# Reading the interface of a minibinder for a DUF6922 protein

A phenylalanine juts from a helix of the target, a DUF6922 domain-containing protein from Bacteroidota. Around it lies a largely hydrophobic surface bordered by charged side chains.

The target sequence: MNLGSDDILPLPGYAFWDINRENLDFSRDKGFIISRMFERGKFDDVLSVIVFYGKDETGNVLQNNKYLSRPGLFLAHTLLGLPLQDFKAYGTLKHN

The starting minibinder, 82 residues long: SDEELYEEIKRLLRKVKEKYGIDLSEEEIEELAKEVIKEDKEDKKAIKDILAGEVNYDPSKGIIDEEDVKQFLKGLREFLEN

In silico complex, binder last:
Amino acid sequence: MNLGSDDILPLPGYAFWDINRENLDFSRDKGFIISRMFERGKFDDVLSVIVFYGKDETGNVLQNNKYLSRPGLFLAHTLLGLPLQDFKAYGTLKHN
Amino acid sequence: SDEELYEEIKRLLRKVKEKYGIDLSEEEIEELAKEVIKEDKEDKKAIKDILAGEVNYDPSKGIIDEEDVKQFLKGLREFLEN
Repeated sequence: MNLGSDDILPLPGYAFWDINRENLDFSRDKGFIISRMFERGKFDDVLSVIVFYGKDETGNVLQNNKYLSRPGLFLAHTLLGLPLQDFKAYGTLKHN
Repeated sequence: SDEELYEEIKRLLRKVKEKYGIDLSEEEIEELAKEVIKEDKEDKKAIKDILAGEVNYDPSKGIIDEEDVKQFLKGLREFLEN
């Protein structure tokens, strides 16, 4: 059950312009929404994602991504307080 | 240009210091800004954009506070060392 005004996560057009946002499900598409917001969202969008899903779940998604851009990794590392080494994407960037 | 970015990063760091009450000396601000301008283009932009976000953040939302910004600065230093 998901009621109240704080249960809504705005999905801005500049981060989701390439898909039908109304077709996204916040539970089913959690990994996609979190990842896109960290890669394309503004600071307030990223904060909203963290509040909506929680630090633990947001961190779990991002740590398990095989790929993050360096800016995305920087956001996740600094805002979630997670060591760079805990991200699969860090190993990929460092190796290559 | 890197000189324009250096000055902008210092300006943003001073505003973050003031807004969140962070103990951040002018020497530390200068050192951080010098390290930021050494980064790749994408990283420079990301660092600038996050600092600007922290400056412009509406504190009535109650999402981030002084401790979060201290954590960010610690993470920034670690990122710049790698």

All structures and binding outcomes here are computed, not measured.

That phenylalanine is the target's Phe74, and the binder's third and fourth helices gather around it. The loop between those helices lies along the target's Phe43, Asp44 and Leu47. Each round makes one mutation in the parent sequence, the best design so far.

## Round 1: F72W

What verdict would you give F72W? Unfavourable: predicted binding goes down. Phe72, on the binder's fourth helix, rests against the target's Phe74 and Thr78. With tryptophan there is no reliable bound structure, perhaps because the larger ring does not fit.

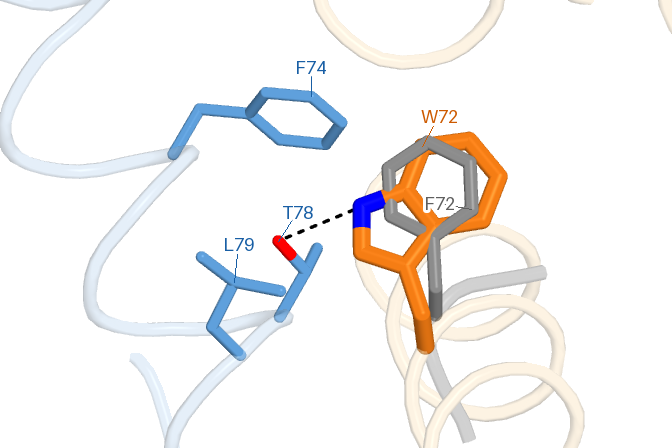
F72W, with the old side chain in gray, the new one in orange, and target residues Phe74, Thr78 and Leu79 in blue. These views use one predicted model apiece and draw its polar contacts as dashes; a bond that most other predictions lack is treated as absent in the text.

## Round 2: F79H

How does F79H look for binding? Poor: modelled binding deteriorates sharply. The binder's Phe79, further along the same helix, also meets the target's Phe74. Histidine leaves the binder's placement uncertain, suggesting that a smaller, more polar ring makes a poor partner.

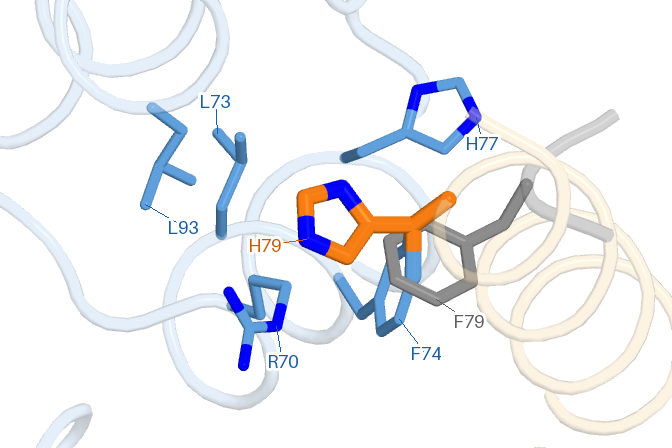
F79H beside the target's Arg70, Phe74 and His77.

## Round 3: F79L

Is F79L likely to make the binder stickier? No, it is predicted to be far less sticky. Leucine replaces the ring facing the target's Phe74, and no convincing complex emerges. Since leucine is also hydrophobic, phenylalanine's shape probably matters.

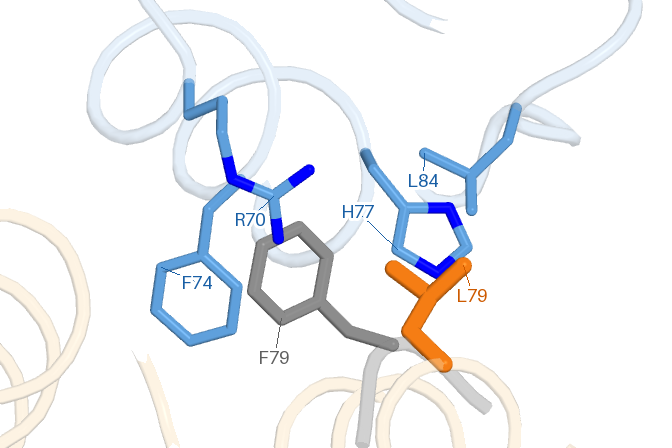
F79L overlaid on the parent's pose, near the target's Arg70, Phe74 and His77.

## Round 4: F72A

How should F72A compare with the parent sequence? Binding is expected to be greatly impaired. Alanine removes the ring that meets the target's Phe74 and Thr78, and the binder has no dependable placement. A methyl group probably leaves too much space unfilled.

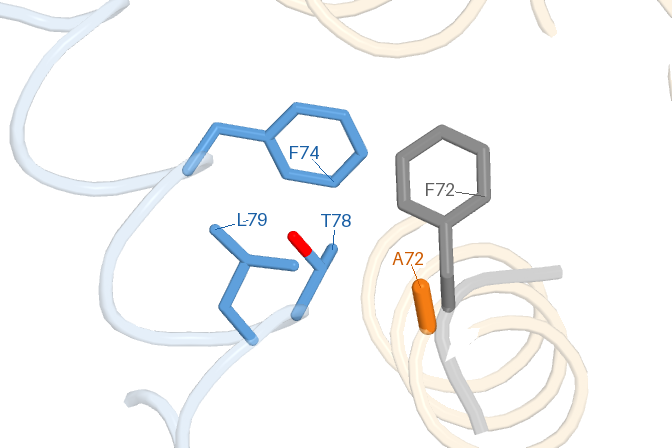
F72A with the target's Phe74, Thr78 and Leu79.

## Round 5: K61R

What is your verdict on K61R? Favourable: computed binding rises greatly. Lys61, in the binder's loop, forms a salt bridge with the target's Asp44. Arginine keeps it and adds hydrogen bonds to the target's Ser48 and the backbone of Asp44, plausibly because its broad guanidinium group can serve several acceptors at once.

Elsewhere, the binder's Tyr57, Gly62 and Glu78 gain contacts with the target's Phe43, Asn2 and His77, respectively. K61R joins the parent sequence.

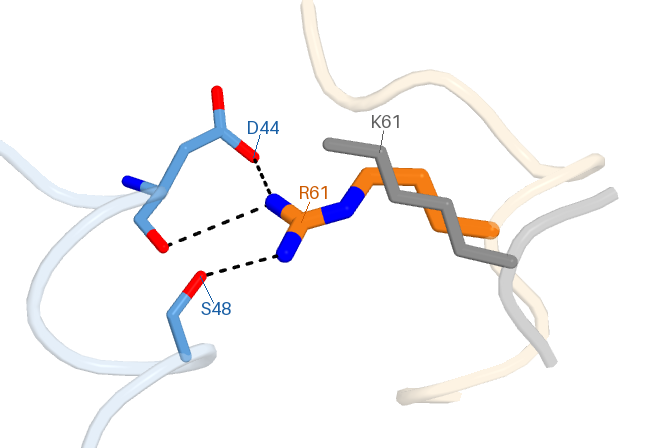
K61R beside the target's Asp44 and Ser48.

## Round 6: R61Y

How do the prospects look for R61Y? Poor, with a steep fall in predicted binding. Tyrosine cannot reproduce arginine's charged network with the target's Asp44 and Ser48, which may explain why the variant lacks a clear bound arrangement.

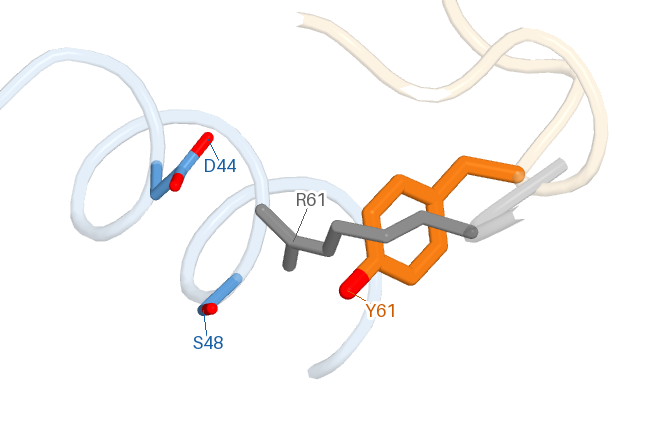
R61Y with the target's Asp44 and Ser48.

## Round 7: F72K

Would F72K make the binder stickier? No, it is expected to be much less sticky. A flexible, charged chain replaces the ring against the target's Phe74 and Thr78, and no trustworthy pose results. Burying a charge here is probably costly.

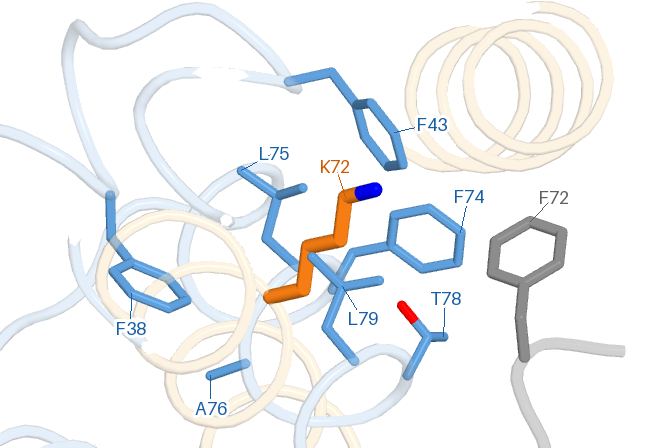
F72K overlaid on the parent's pose, among the target's Phe43, Phe74, Thr78 and Leu79.

## Round 8: E39L

Where should E39L stand relative to the parent sequence? Far below it in predicted binding. Glu39, in a binder loop, only grazes the target's Arg70 in this parent. Leucine finds no lasting contact, and the hydrogen bond from the binder's Gly62 to the target's Asn2 disappears. Lost attraction to Arg70 may contribute, but these contacts hardly explain so large a drop.

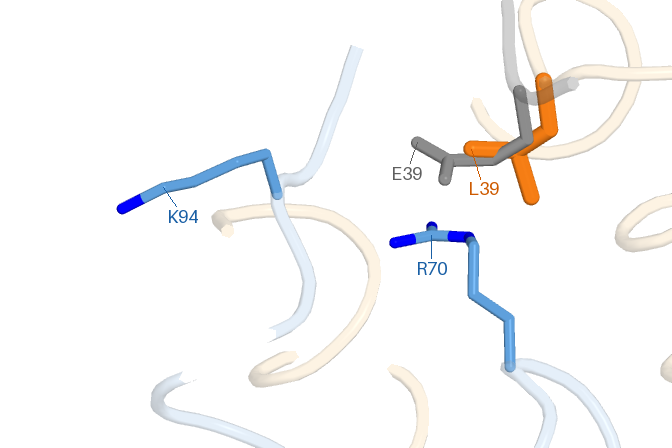
E39L with the target's Arg70 and Lys94.

## Round 9: F79N

What verdict does F79N deserve? Unfavourable: modelled binding drops heavily. The binder's Phe79 now touches the target's Leu84 as well as Phe74. Asparagine gives no credible complex, and is probably too small and polar for these neighbours.

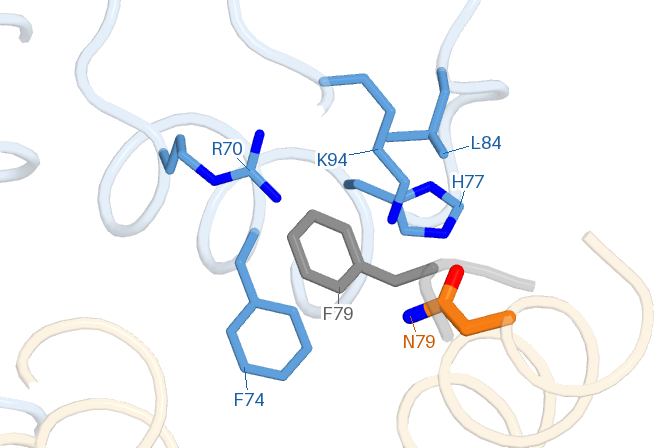
F79N overlaid on the parent's pose, near the target's Phe74, His77 and Leu84.

## Round 10: D68G

How does D68G look? Poor: predicted binding is much weaker. Asp68, on the binder's fourth helix, lies against the target's Met1 and hydrogen-bonds to its backbone. With glycine the docking is uncertain. Losing the side chain may matter, as may glycine's tendency to loosen helices.

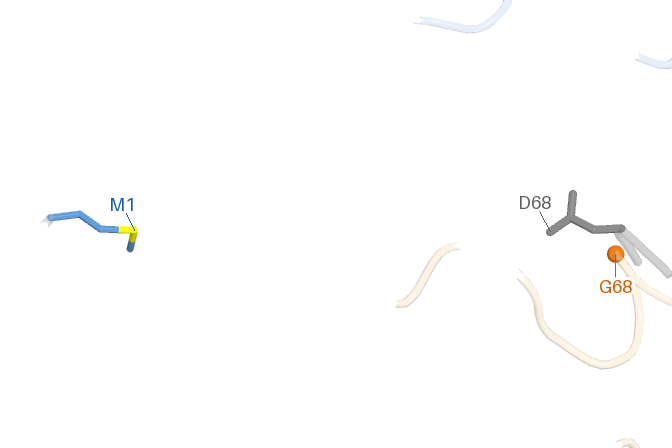
D68G beside the target's Met1.

## Round 11: I50K

Is I50K likely to tighten the binder's grip? No, the predicted grip is far weaker. Ile50, on the binder's third helix, nestles among the target's Phe43, Phe74, Leu75 and Leu79. Lysine retains only Phe74 and Leu75, and the binder's Tyr57 also leaves Phe43. This oily patch seems to disfavour a charge.

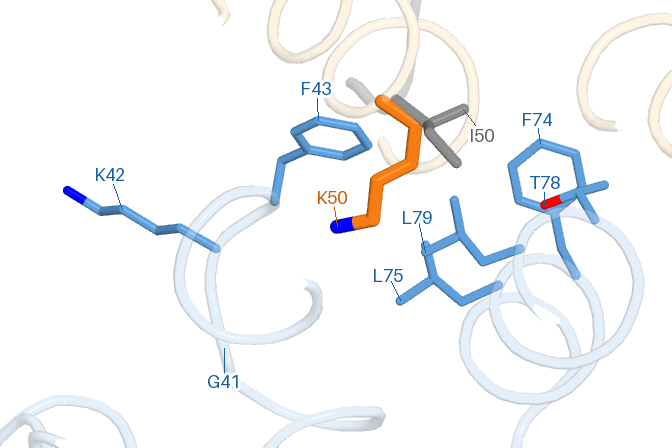
I50K among the target's Phe43, Phe74, Leu75 and Leu79.

## Round 12: Q71N

What would you expect of Q71N against the parent sequence? Computed binding is severely impaired. Gln71, on the binder's fourth helix, hydrogen-bonds to the target backbone at Thr78 and Leu79 and touches Gly81. Asparagine makes no consistent contact, so its amide, on a chain one carbon shorter, probably falls short. The binder's Gly62, Ile64 and Glu78 also lose contacts, although its Phe79 gains one with the target's Arg70.

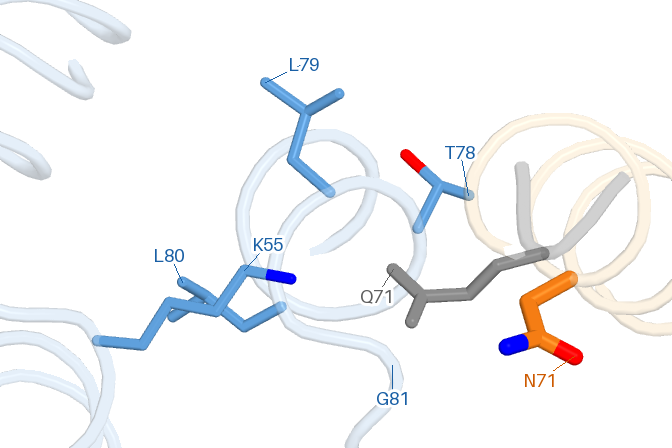
Q71N beside the target's Thr78, Leu79 and Gly81.

## Round 13: I50A

How would you judge I50A? Favourably: predicted binding goes up. Of isoleucine's hydrophobic partners, alanine keeps only the target's Phe74. The binder's Asp68 gains a salt bridge with the target's Lys55, while its Tyr57 and Gly62 lose their links to the target's Phe43 and Asn2.

A small, uncharged side chain may let the helices settle differently, though the contacts alone do not explain the gain. I50A joins K61R in the parent sequence.

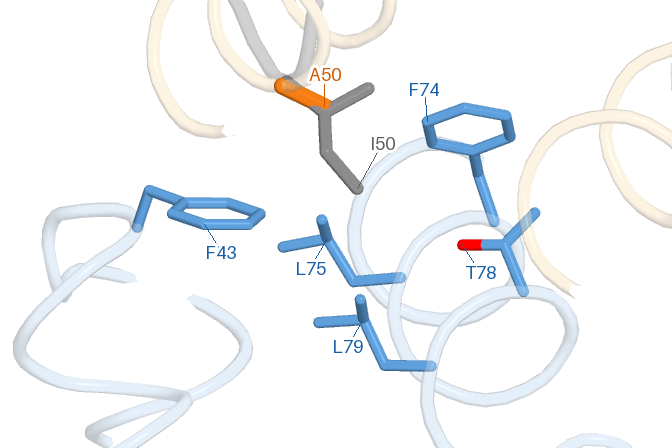
I50A among the target's Phe43, Phe74, Leu75 and Leu79.

## Round 14: F79G

What is the outlook for F79G? Poor: modelled binding deteriorates greatly. Glycine removes the ring that lies against the target's Arg70 and Phe74 in this parent, and the complex becomes ill-defined. It may also destabilise the binder's helix.

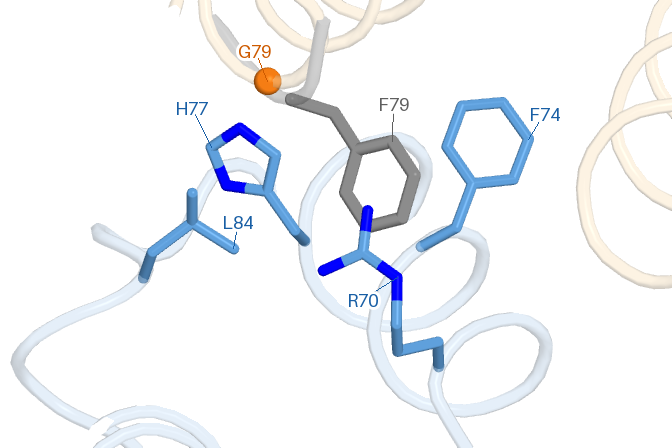
F79G overlaid on the parent's pose, near the target's Arg70, Phe74 and Leu84.

## Round 15: G75M

Should G75M make the binder stickier? No, it is predicted to be far less sticky. Gly75, on the binder's fourth helix, makes a backbone hydrogen bond to the target's His77. Methionine yields no reliable placement, probably because this close approach leaves little room for a long side chain.

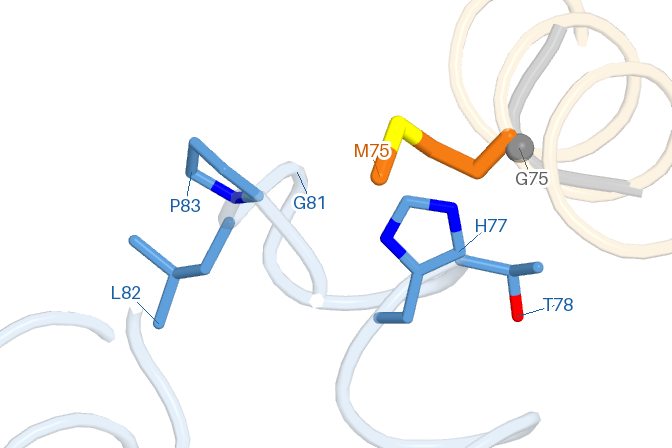
G75M overlaid on the parent's pose, near the target's His77, Thr78 and Gly81.

## Round 16: E78N

How should E78N fare beside the parent sequence? Expected binding is comparable. On the binder's fourth helix, glutamate and asparagine both touch and hydrogen-bond to the target's His77, so the negative charge appears dispensable. The parent sequence keeps Glu78.

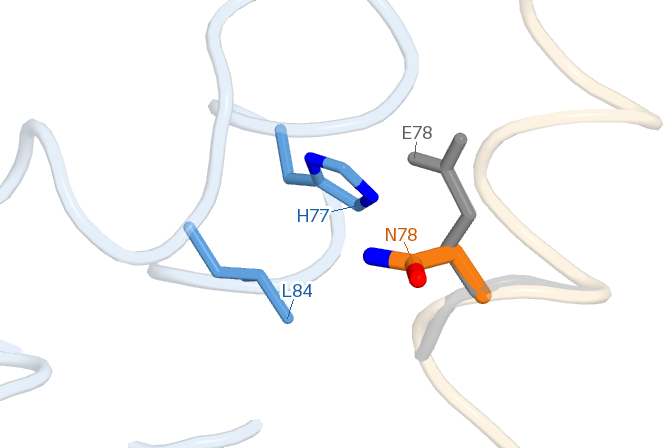
E78N with the target's His77 and Leu84.

## Round 17: E42I

What verdict fits E42I? Unfavourable: computed binding falls a long way. Glu42, on the binder's third helix, only brushes the target's Pro71, yet isoleucine leaves no well-defined complex. That faint contact does not explain the loss.

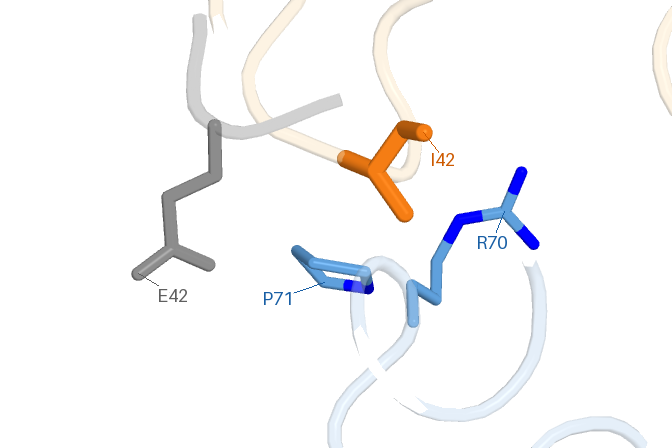
E42I overlaid on the parent's pose, near the target's Arg70 and Pro71.

## Round 18: G53F

How does G53F look for binding? Unremarkable, with predicted binding about the same. Gly53, on the binder's third helix, scarcely reaches the target's Phe43, whereas phenylalanine meets Phe43, Asp44 and Leu47. The binder's Ala46 and Ala50 also gain contacts, but its Glu54, Tyr57 and Arg61 lose theirs with the target's Phe43, Leu47 and Ser48, respectively. Gains and losses may cancel, and the parent sequence keeps Gly53.

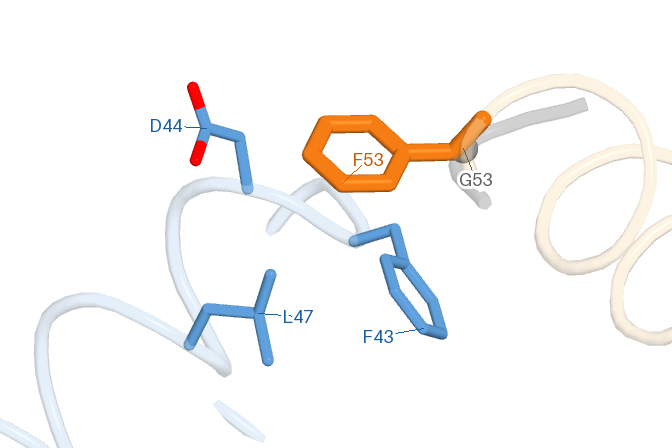
G53F beside the target's Phe43, Asp44 and Leu47.

## What this target wants

The best design in the series carries K61R and I50A, and is predicted to bind far better than the start.

Its sequence: SDEELYEEIKRLLRKVKEKYGIDLSEEEIEELAKEVIKEDKEDKKAIKDALAGEVNYDPSRGIIDEEDVKQFLKGLREFLEN

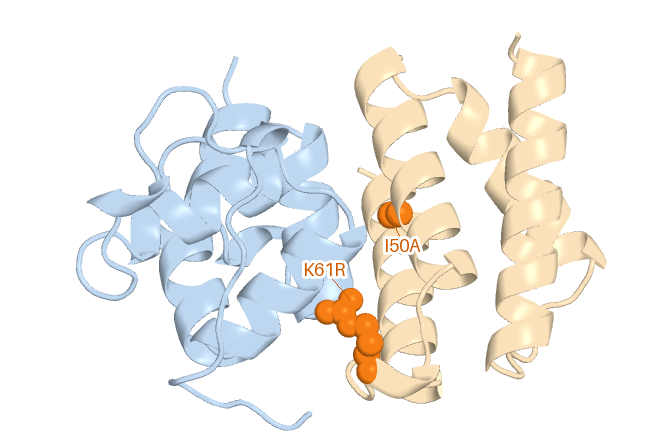
The final complex, with the target in pale blue, the binder in pale orange, and the K61R and I50A side chains as orange spheres.

The predictions favour a hydrophobic collar around the target's Phe74, formed by the binder's Ile47, Ala50, Phe72, Leu76 and Phe79. Phenylalanine outranks every alternative tried at 72 and 79. At 50, small alanine outranks isoleucine, and charged lysine fares poorly.

Around that core, they favour polar side chains with enough reach: binder Arg61 for the target's Asp44 and Ser48, and binder Gln71 for the target backbone at Thr78 and Leu79. They also favour keeping Gly75 where the binder passes the target's His77, and retaining acids at binder positions 39, 42 and 68. In the final model, Glu39 and Asp68 pair with the target's Arg70 and Lys55.

The binder tolerates asparagine at 78 and phenylalanine at 53, with no predicted gain. The changes to avoid, by these predictions, are putting charge into the hydrophobic core, replacing the rings at 72 or 79, crowding position 75, shortening Gln71, and trading charged rim residues for the uncharged ones tried at 39, 42, 61 and 68.